Q: The target is a retroviral-like aspartic protease from the TACK group.

Its sequence: MKAEQAAANVELKSKGKTVRLKALVDTGASRSVIFKELADRLEALIPLDEPYELRTAEKYGRLRIVGRALVKVVFQGVKVPGRVAFEVAENLREGVQLIIGRPEMDA

The starting antibody Fv, numbered sequentially along each chain: VH: EVQLVESGGDLVKPGGSLKLSCAASGFTFSDYYLSWVRQTPDKRLEWVATITDDGGAAYYPDSVKGRFTISRDNAKNTLYLQMSSLKSEDSAMYYCARGKKDNAPLLEYWGQGTLVTVSA VL: DIVMTQSPSSLTVTAGEKVTMSCTSSQSLVHLFFKKNALTWYQQKPGQPPKVLIYWASTRYSGVPDRFTGSGSGTDFTLTISSVQAEDLAVYYCQNNVQFPRTFGGGTKLELK

A: All structures and binding outcomes here are computed predictions, not measurements.

Q: The first candidate has light L32D and F34D. Leu32 rests on target Phe75, and Phe34 on target Val78, Lys79 and Pro81. Do the swaps hurt binding?

A: Yes, predicted binding is far worse, with no reliable pose. Two carboxylates probably pay heavily for shedding water against this largely nonpolar patch.

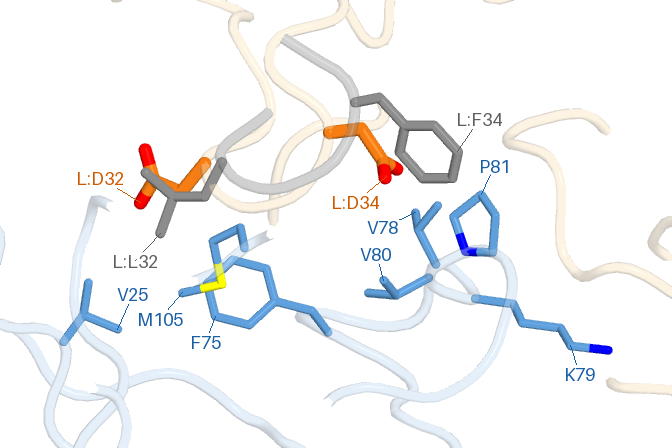
Light L32D and F34D near target Phe75, Val78 and Pro81, with old side chains gray, new ones orange and target residues blue. Each close-up shows one of several predicted models, with close polar atoms joined by dashes; a bond that most other predictions lack is treated as absent in the text.

Q: Heavy Thr52 grazes target Glu11 and Arg20, and heavy Ala57 grazes Arg20. Is binding worse or better with T52P and A57T?

A: Neither; it is predicted to stay about the same. Pro52 packs against Arg20, Thr57 still only grazes it, and heavy Tyr59 gains a hydrogen bond to target Glu11. These additions bring no clear benefit, so the starting design remains the parent sequence.

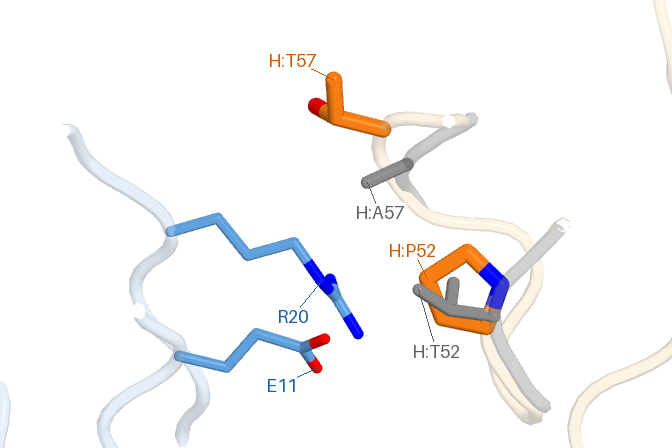
Heavy T52P and A57T with target Glu11 and Arg20.

Q: Heavy Asp53 brushes target Lys13, light Asn97 brushes target Val78, and light Phe100 lies against target Gln76 and Gly77. Could heavy D53N with light N97S and F100Y weaken the interaction?

A: Yes, it likely weakens it. All three new residues keep the same neighbors, so the contacts don't explain the drop.

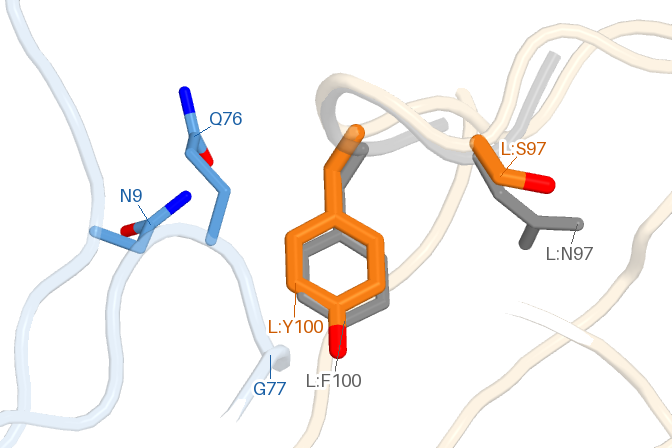
Light F100Y and N97S with target Asn9, Gln76 and Gly77.

Q: Next are heavy Y59T, light F34Y and light R102E. Tyr59 leans on target Asn9, Phe34 covers target Val78, Lys79 and Pro81, and Arg102 hydrogen-bonds to the target's Gln76 backbone. Where does this candidate land relative to the parent sequence?

A: Far below it in the predictions, without a dependable pose. A lost ring, an added hydroxyl and a reversed charge arrive together, and any could be responsible.

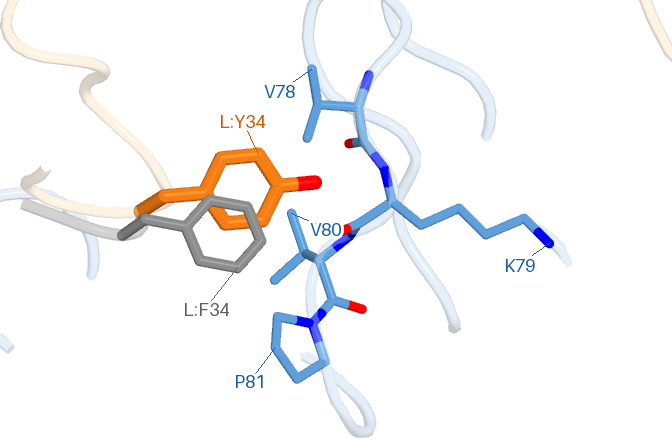
Light F34Y, overlaid on the parent sequence's pose, with target Val78, Lys79, Val80 and Pro81.

Q: Heavy Lys101 just reaches target Lys79, while light Leu32 and Phe34 sit on the target's Phe75 to Pro81 stretch. Is heavy K101R with light L32Q and F34L an upgrade or a downgrade?

A: Neither; it is a predicted sideways move, and isn't kept. Arg101 still skims Lys79, Gln32 packs on Phe75, and Leu34 holds only Pro81. This suggests that light 34 needs no aromatic ring and light 32 tolerates a neutral polar group.

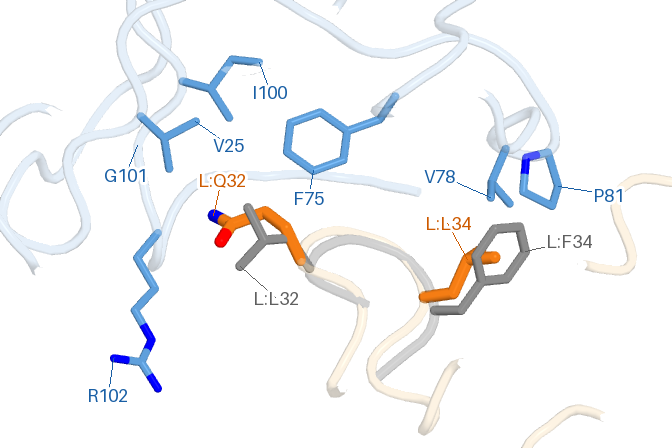
Light L32Q and F34L with target Phe75, Val78 and Pro81.

Q: Light Phe33 nestles among target Phe75, Val80, Val84 and Ile100, and light Val98 lightly touches target Gln76. Is the antibody a worse binder after F33G and V98P?

A: Yes, it is predicted to bind far worse, and its placement becomes uncertain. Glycine would leave that hydrophobic pocket empty, though proline could also distort light CDR3.

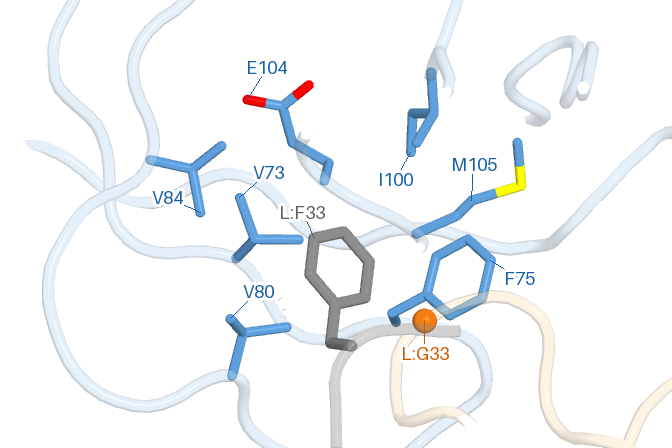
Light F33G with target Phe75, Val80, Val84 and Ile100.

Q: In light CDR3, Asn97 brushes target Val78, Phe100 lies on target Gln76 and Gly77, and Arg102 bonds to the Gln76 backbone. Do N97M, F100M and R102H hurt binding?

A: Yes, predicted binding falls, and no trustworthy pose emerges. Flexible methionine may cover the Gln76–Gly77 loop less well than a flat ring, but the swaps can't be separated.

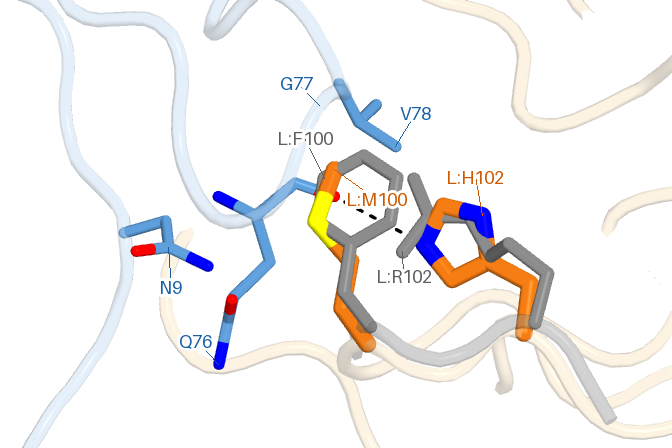
Light F100M and R102H with target Gln76, Gly77 and Val78.

Q: Heavy Thr52 is at the fringe of target Glu11 and Arg20, and heavy Lys101 at the fringe of target Lys79. Is binding worse or better with T52Y and K101E?

A: Far worse, by prediction, with no settled pose. Such faint original contacts explain little. Tyrosine may be too bulky where compact proline fits, or glutamate may disturb heavy CDR3.

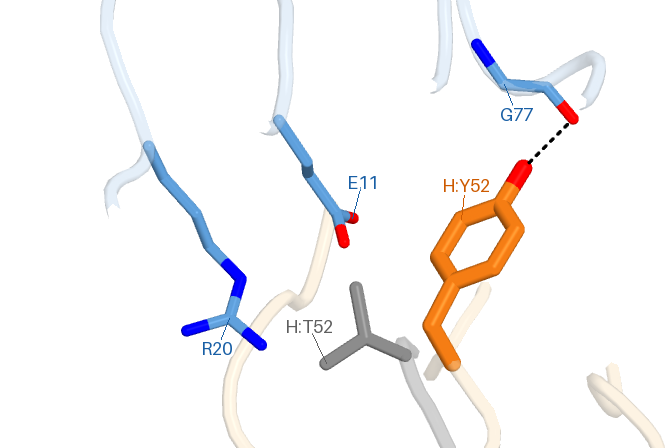
Heavy T52Y with target Glu11, Arg20 and Gly77.

Q: Heavy Asp53 skims target Lys13, and heavy Gly56 skims target Arg20. Could D53S and G56S weaken the interaction?

A: Yes, it likely weakens greatly, and the pose is unreliable. Glycine may allow a turn that positions heavy Asp54 for its salt bridge with Arg20. Both candidates that remove Asp53 also fare worse, though neither isolates it.

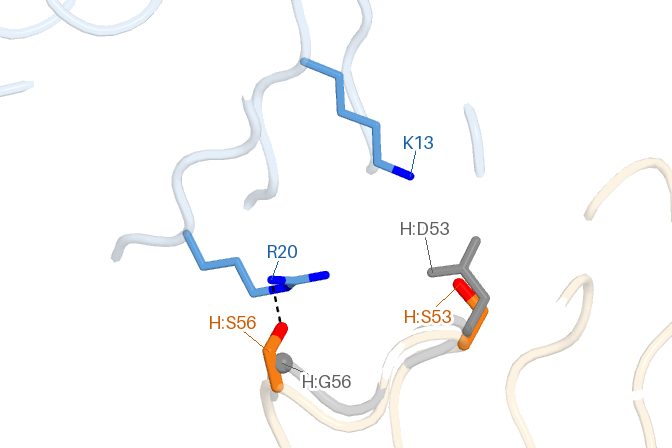
Heavy G56S and D53S with target Lys13 and Arg20.

Q: Heavy Tyr59 contacts target Asn9, and light Phe33 fills the pocket by target Phe75. Where does heavy Y59T with light F33L land against the parent sequence?

A: Far below it, the predictions say, with no convincing pose. Leucine may underfill the pocket despite being hydrophobic. However, Y59T now features in two steep drops and could be the cause.

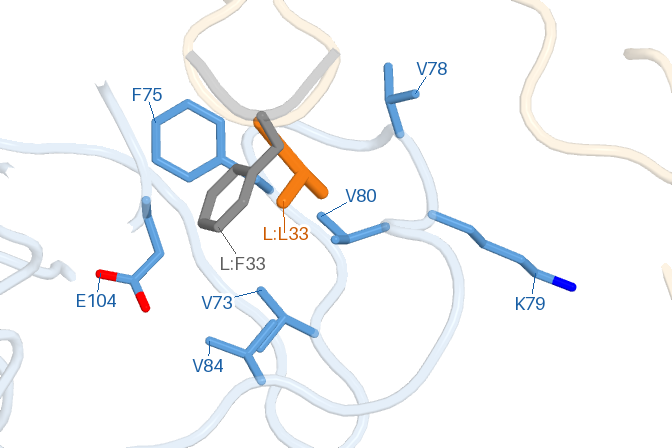
Light F33L, overlaid on the parent sequence's pose, with target Phe75, Val80 and Val84.

Q: Light Lys35 lies against target Asp106, and light Phe100 against target Gln76 and Gly77. Are K35H and F100L an upgrade or a downgrade?

A: A large predicted downgrade, leaving the pose in doubt. Histidine is shorter and mostly uncharged, so it may suit the acidic helix less well, while leucine gives up the flat ring.

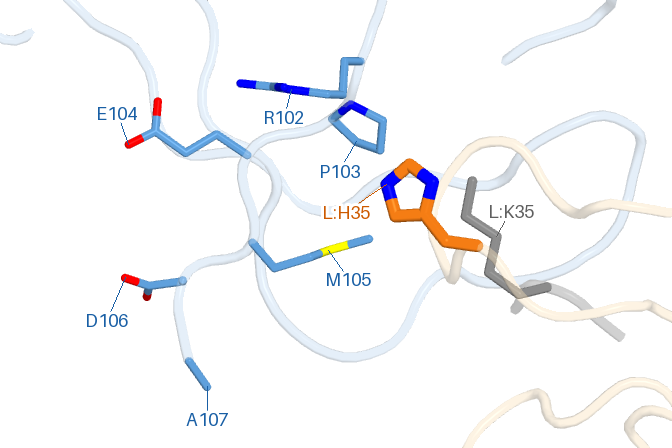
Light K35H with target Glu104, Met105 and Asp106.

Q: Heavy Lys101 grazes target Lys79, light Phe33 occupies the hydrophobic pocket, and light Phe34 covers target Val78, Lys79 and Pro81. Is this a worse binder after heavy K101W with light F33S and F34D?

A: Yes, far worse in the predictions, with no credible pose. Replacing both rings with small polar groups probably strips light CDR1 of its hydrophobic grip. Tryptophan's share is unknown.

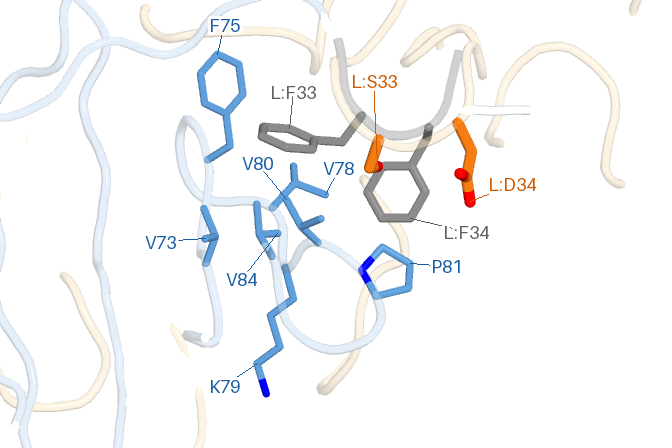
Light F33S and F34D with target Phe75, Val80 and Pro81.

Q: Light Leu32 touches target Phe75, and light Phe34 touches target Val78, Lys79 and Pro81. Do L32I and F34I hurt binding?

A: No, they are predicted to help greatly, and this becomes the parent sequence. Ile32 keeps Phe75, while Ile34 holds only Pro81. Light Phe33 now also reaches target Val73, and light Trp56 meets Val78. The β-branched side chains may shape the loop so that Phe33 seats better, though neither swap can be credited alone.

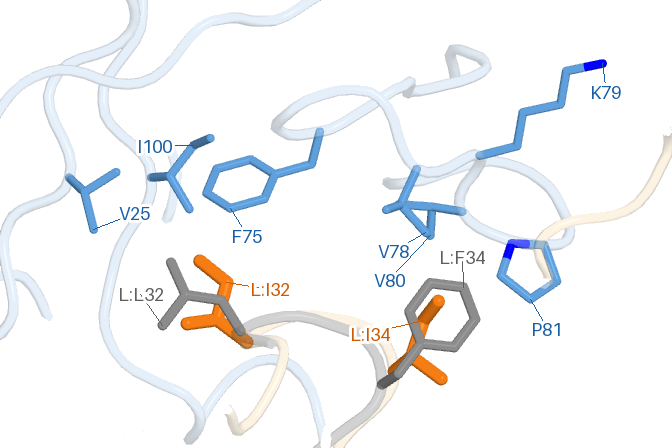
Light L32I and F34I with target Phe75, Val78 and Pro81.

Q: Heavy Asp31 has no lasting target contact, heavy Ala57 brushes target Arg20, and light Lys35 now only brushes target Asp106. Is binding worse or better with heavy D31E, heavy A57E and light K35I?

A: Far worse, as modelled. Glu31 grazes target Lys79, Glu57 packs on Arg20, and Ile35 meets target Pro103. The added contacts don't explain the loss, but removing a positive charge near the acidic helix may contribute.

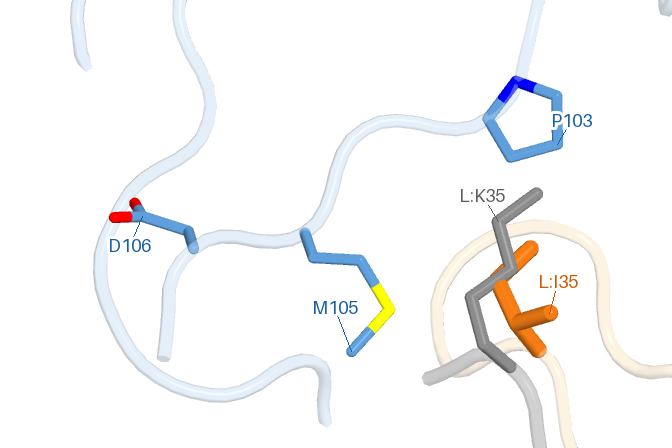
Light K35I with target Pro103, Met105 and Asp106.

Q: Heavy Leu34 and Ala104 make no steady contact, and light Arg102 bonds to the target's Gln76 backbone. Could heavy L34M and A104G with light R102A weaken the interaction?

A: Unlikely; it should strengthen it, and all three swaps enter the parent sequence. Met34 and Ala102 stay off the target. Heavy Gly104 and Asp102 form backbone-to-backbone hydrogen bonds with target Gly77 and Lys79, respectively. Heavy Tyr33 packs on Gly77, although heavy Asp53 comes near the like-charged target Glu11. Trimming side chains may let heavy CDR3 settle closer, outweighing the lost arginine bond.

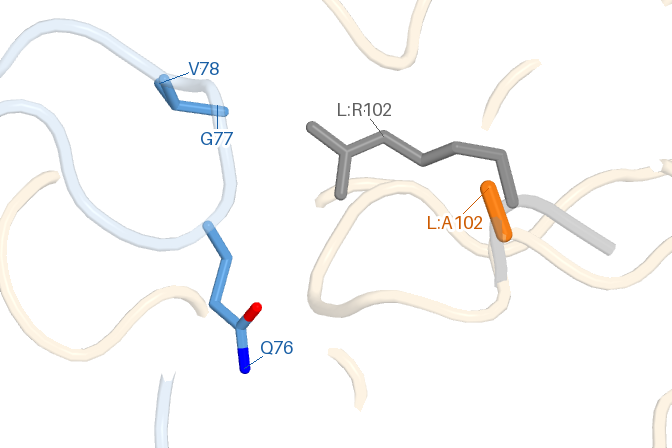
Light R102A with target Gln76, Gly77 and Val78.

Q: Heavy Gly104 bonds to the backbone of target Gly77, and light Phe100 covers target Gln76 and Gly77. Where does heavy G104S with light F100G land relative to the parent sequence?

A: Far below it in predicted binding, with no secure pose. Losing the ring probably uncovers that loop, though serine may contribute.

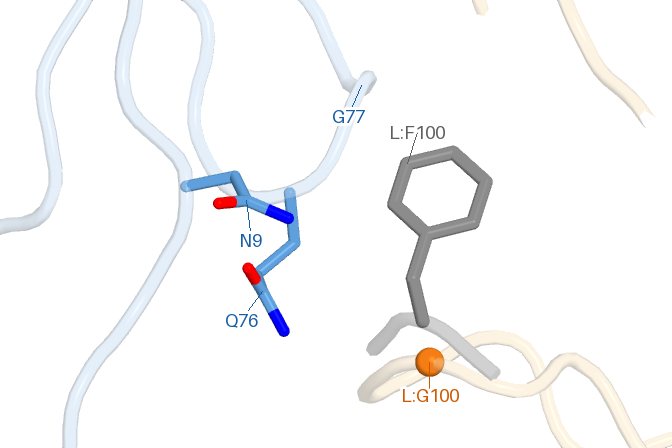
Light F100G with target Asn9, Gln76 and Gly77.

Q: Heavy Asp54 salt-bridges target Arg20, heavy Gly104 bonds to target Gly77, and light Phe33 contacts target Val73, Phe75, Val80, Val84, Ile100 and Glu104. Is heavy D54Y and G104H with light F33Y an upgrade or a downgrade?

A: A steep predicted downgrade. Tyr54 loses the salt bridge, and light Tyr33 loses Val73 and Ile100. His104 keeps the backbone bond and packs on Gly77, while heavy Tyr33 loses that packing. The missing charge pair and a hydroxyl in a greasy pocket are both plausible causes.

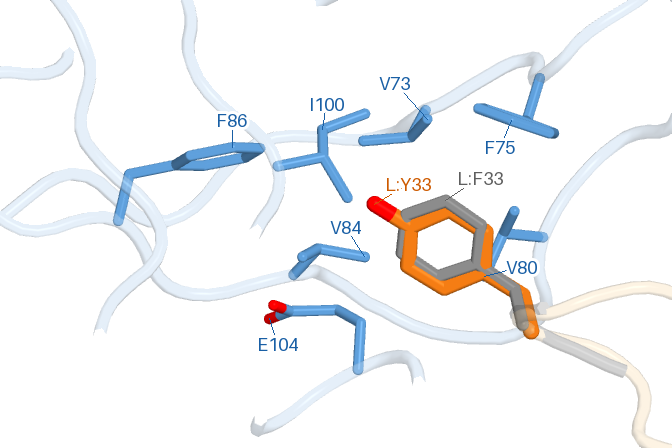
Light F33Y with target Val73, Phe75, Val84 and Ile100.

Q: Light Phe33 fills its pocket, light Val98 skims target Phe75 and Gln76, and light Phe100 rests on target Gln76 and Gly77. Is the antibody a worse binder after F33E, V98L and F100Y?

A: Yes, it is predicted to bind far worse. Glu33 retains only target Val80, Leu98 skims Gln76, and Tyr100 loosens from the loop. Light Ile32 gains target Arg102, but light His31 loses target Val78, and light Lys35 loses its backbone bonds to target Glu104 and Met105. The pocket probably disfavors a charge, displacing light CDR1.

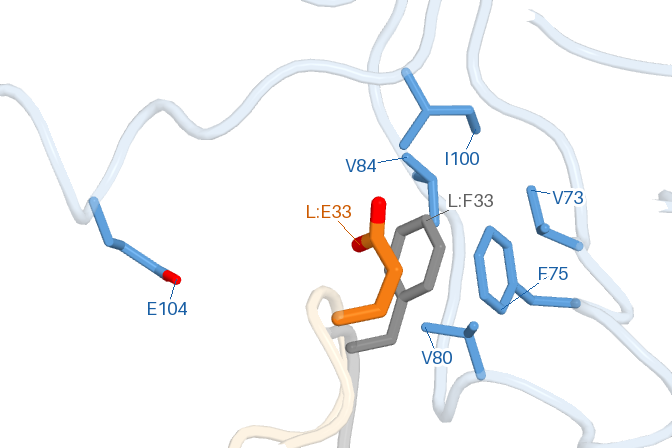
Light F33E with target Phe75, Val80, Val84 and Ile100.

Q: Which design is best overall?

A: The one carrying light L32I, F34I and R102A with heavy L34M and A104G. It is predicted to bind far better than the start, with a confidently modelled interface.

Its sequence: VH: EVQLVESGGDLVKPGGSLKLSCAASGFTFSDYYMSWVRQTPDKRLEWVATITDDGGAAYYPDSVKGRFTISRDNAKNTLYLQMSSLKSEDSAMYYCARGKKDNGPLLEYWGQGTLVTVSA VL: DIVMTQSPSSLTVTAGEKVTMSCTSSQSLVHIFIKKNALTWYQQKPGQPPKVLIYWASTRYSGVPDRFTGSGSGTDFTLTISSVQAEDLAVYYCQNNVQFPATFGGGTKLELK

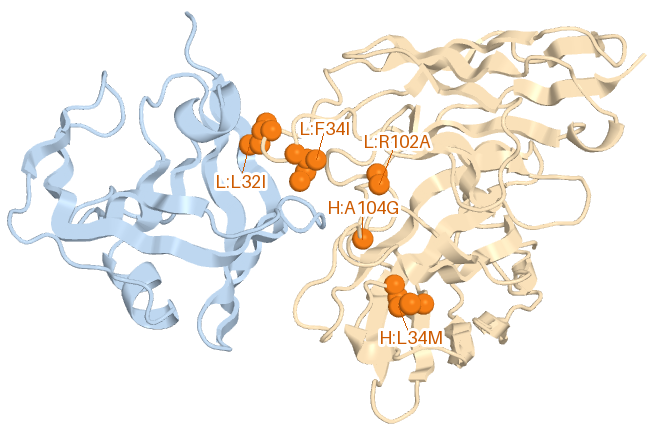
The whole final complex, with the target pale blue, the binder pale orange and side chains that differ from the start as orange spheres.

Q: What does this target want from a binder?

A: The predictions favor phenylalanine at light 33, filling the target pocket of Val73, Phe75, Val80, Val84 and Ile100. They favor isoleucines on either side, against target Phe75 and Pro81, and light Lys35 reaching the backbone of target Glu104 and Met105.

Along the target's Gln76 to Lys79 loop, they favor light Phe100's ring and backbone pairing from heavy Asp102 and Gly104, with a small residue at light 102. At the edge, they favor keeping heavy Asp54 on target Arg20, heavy Tyr33 on target Glu11 and heavy Tyr59 on target Asn9.

They disfavor acidic residues at light 32 to 34 and every replacement tried for light Phe33, Lys35 or Phe100. Since swaps always come in groups, these single-position preferences remain inferences.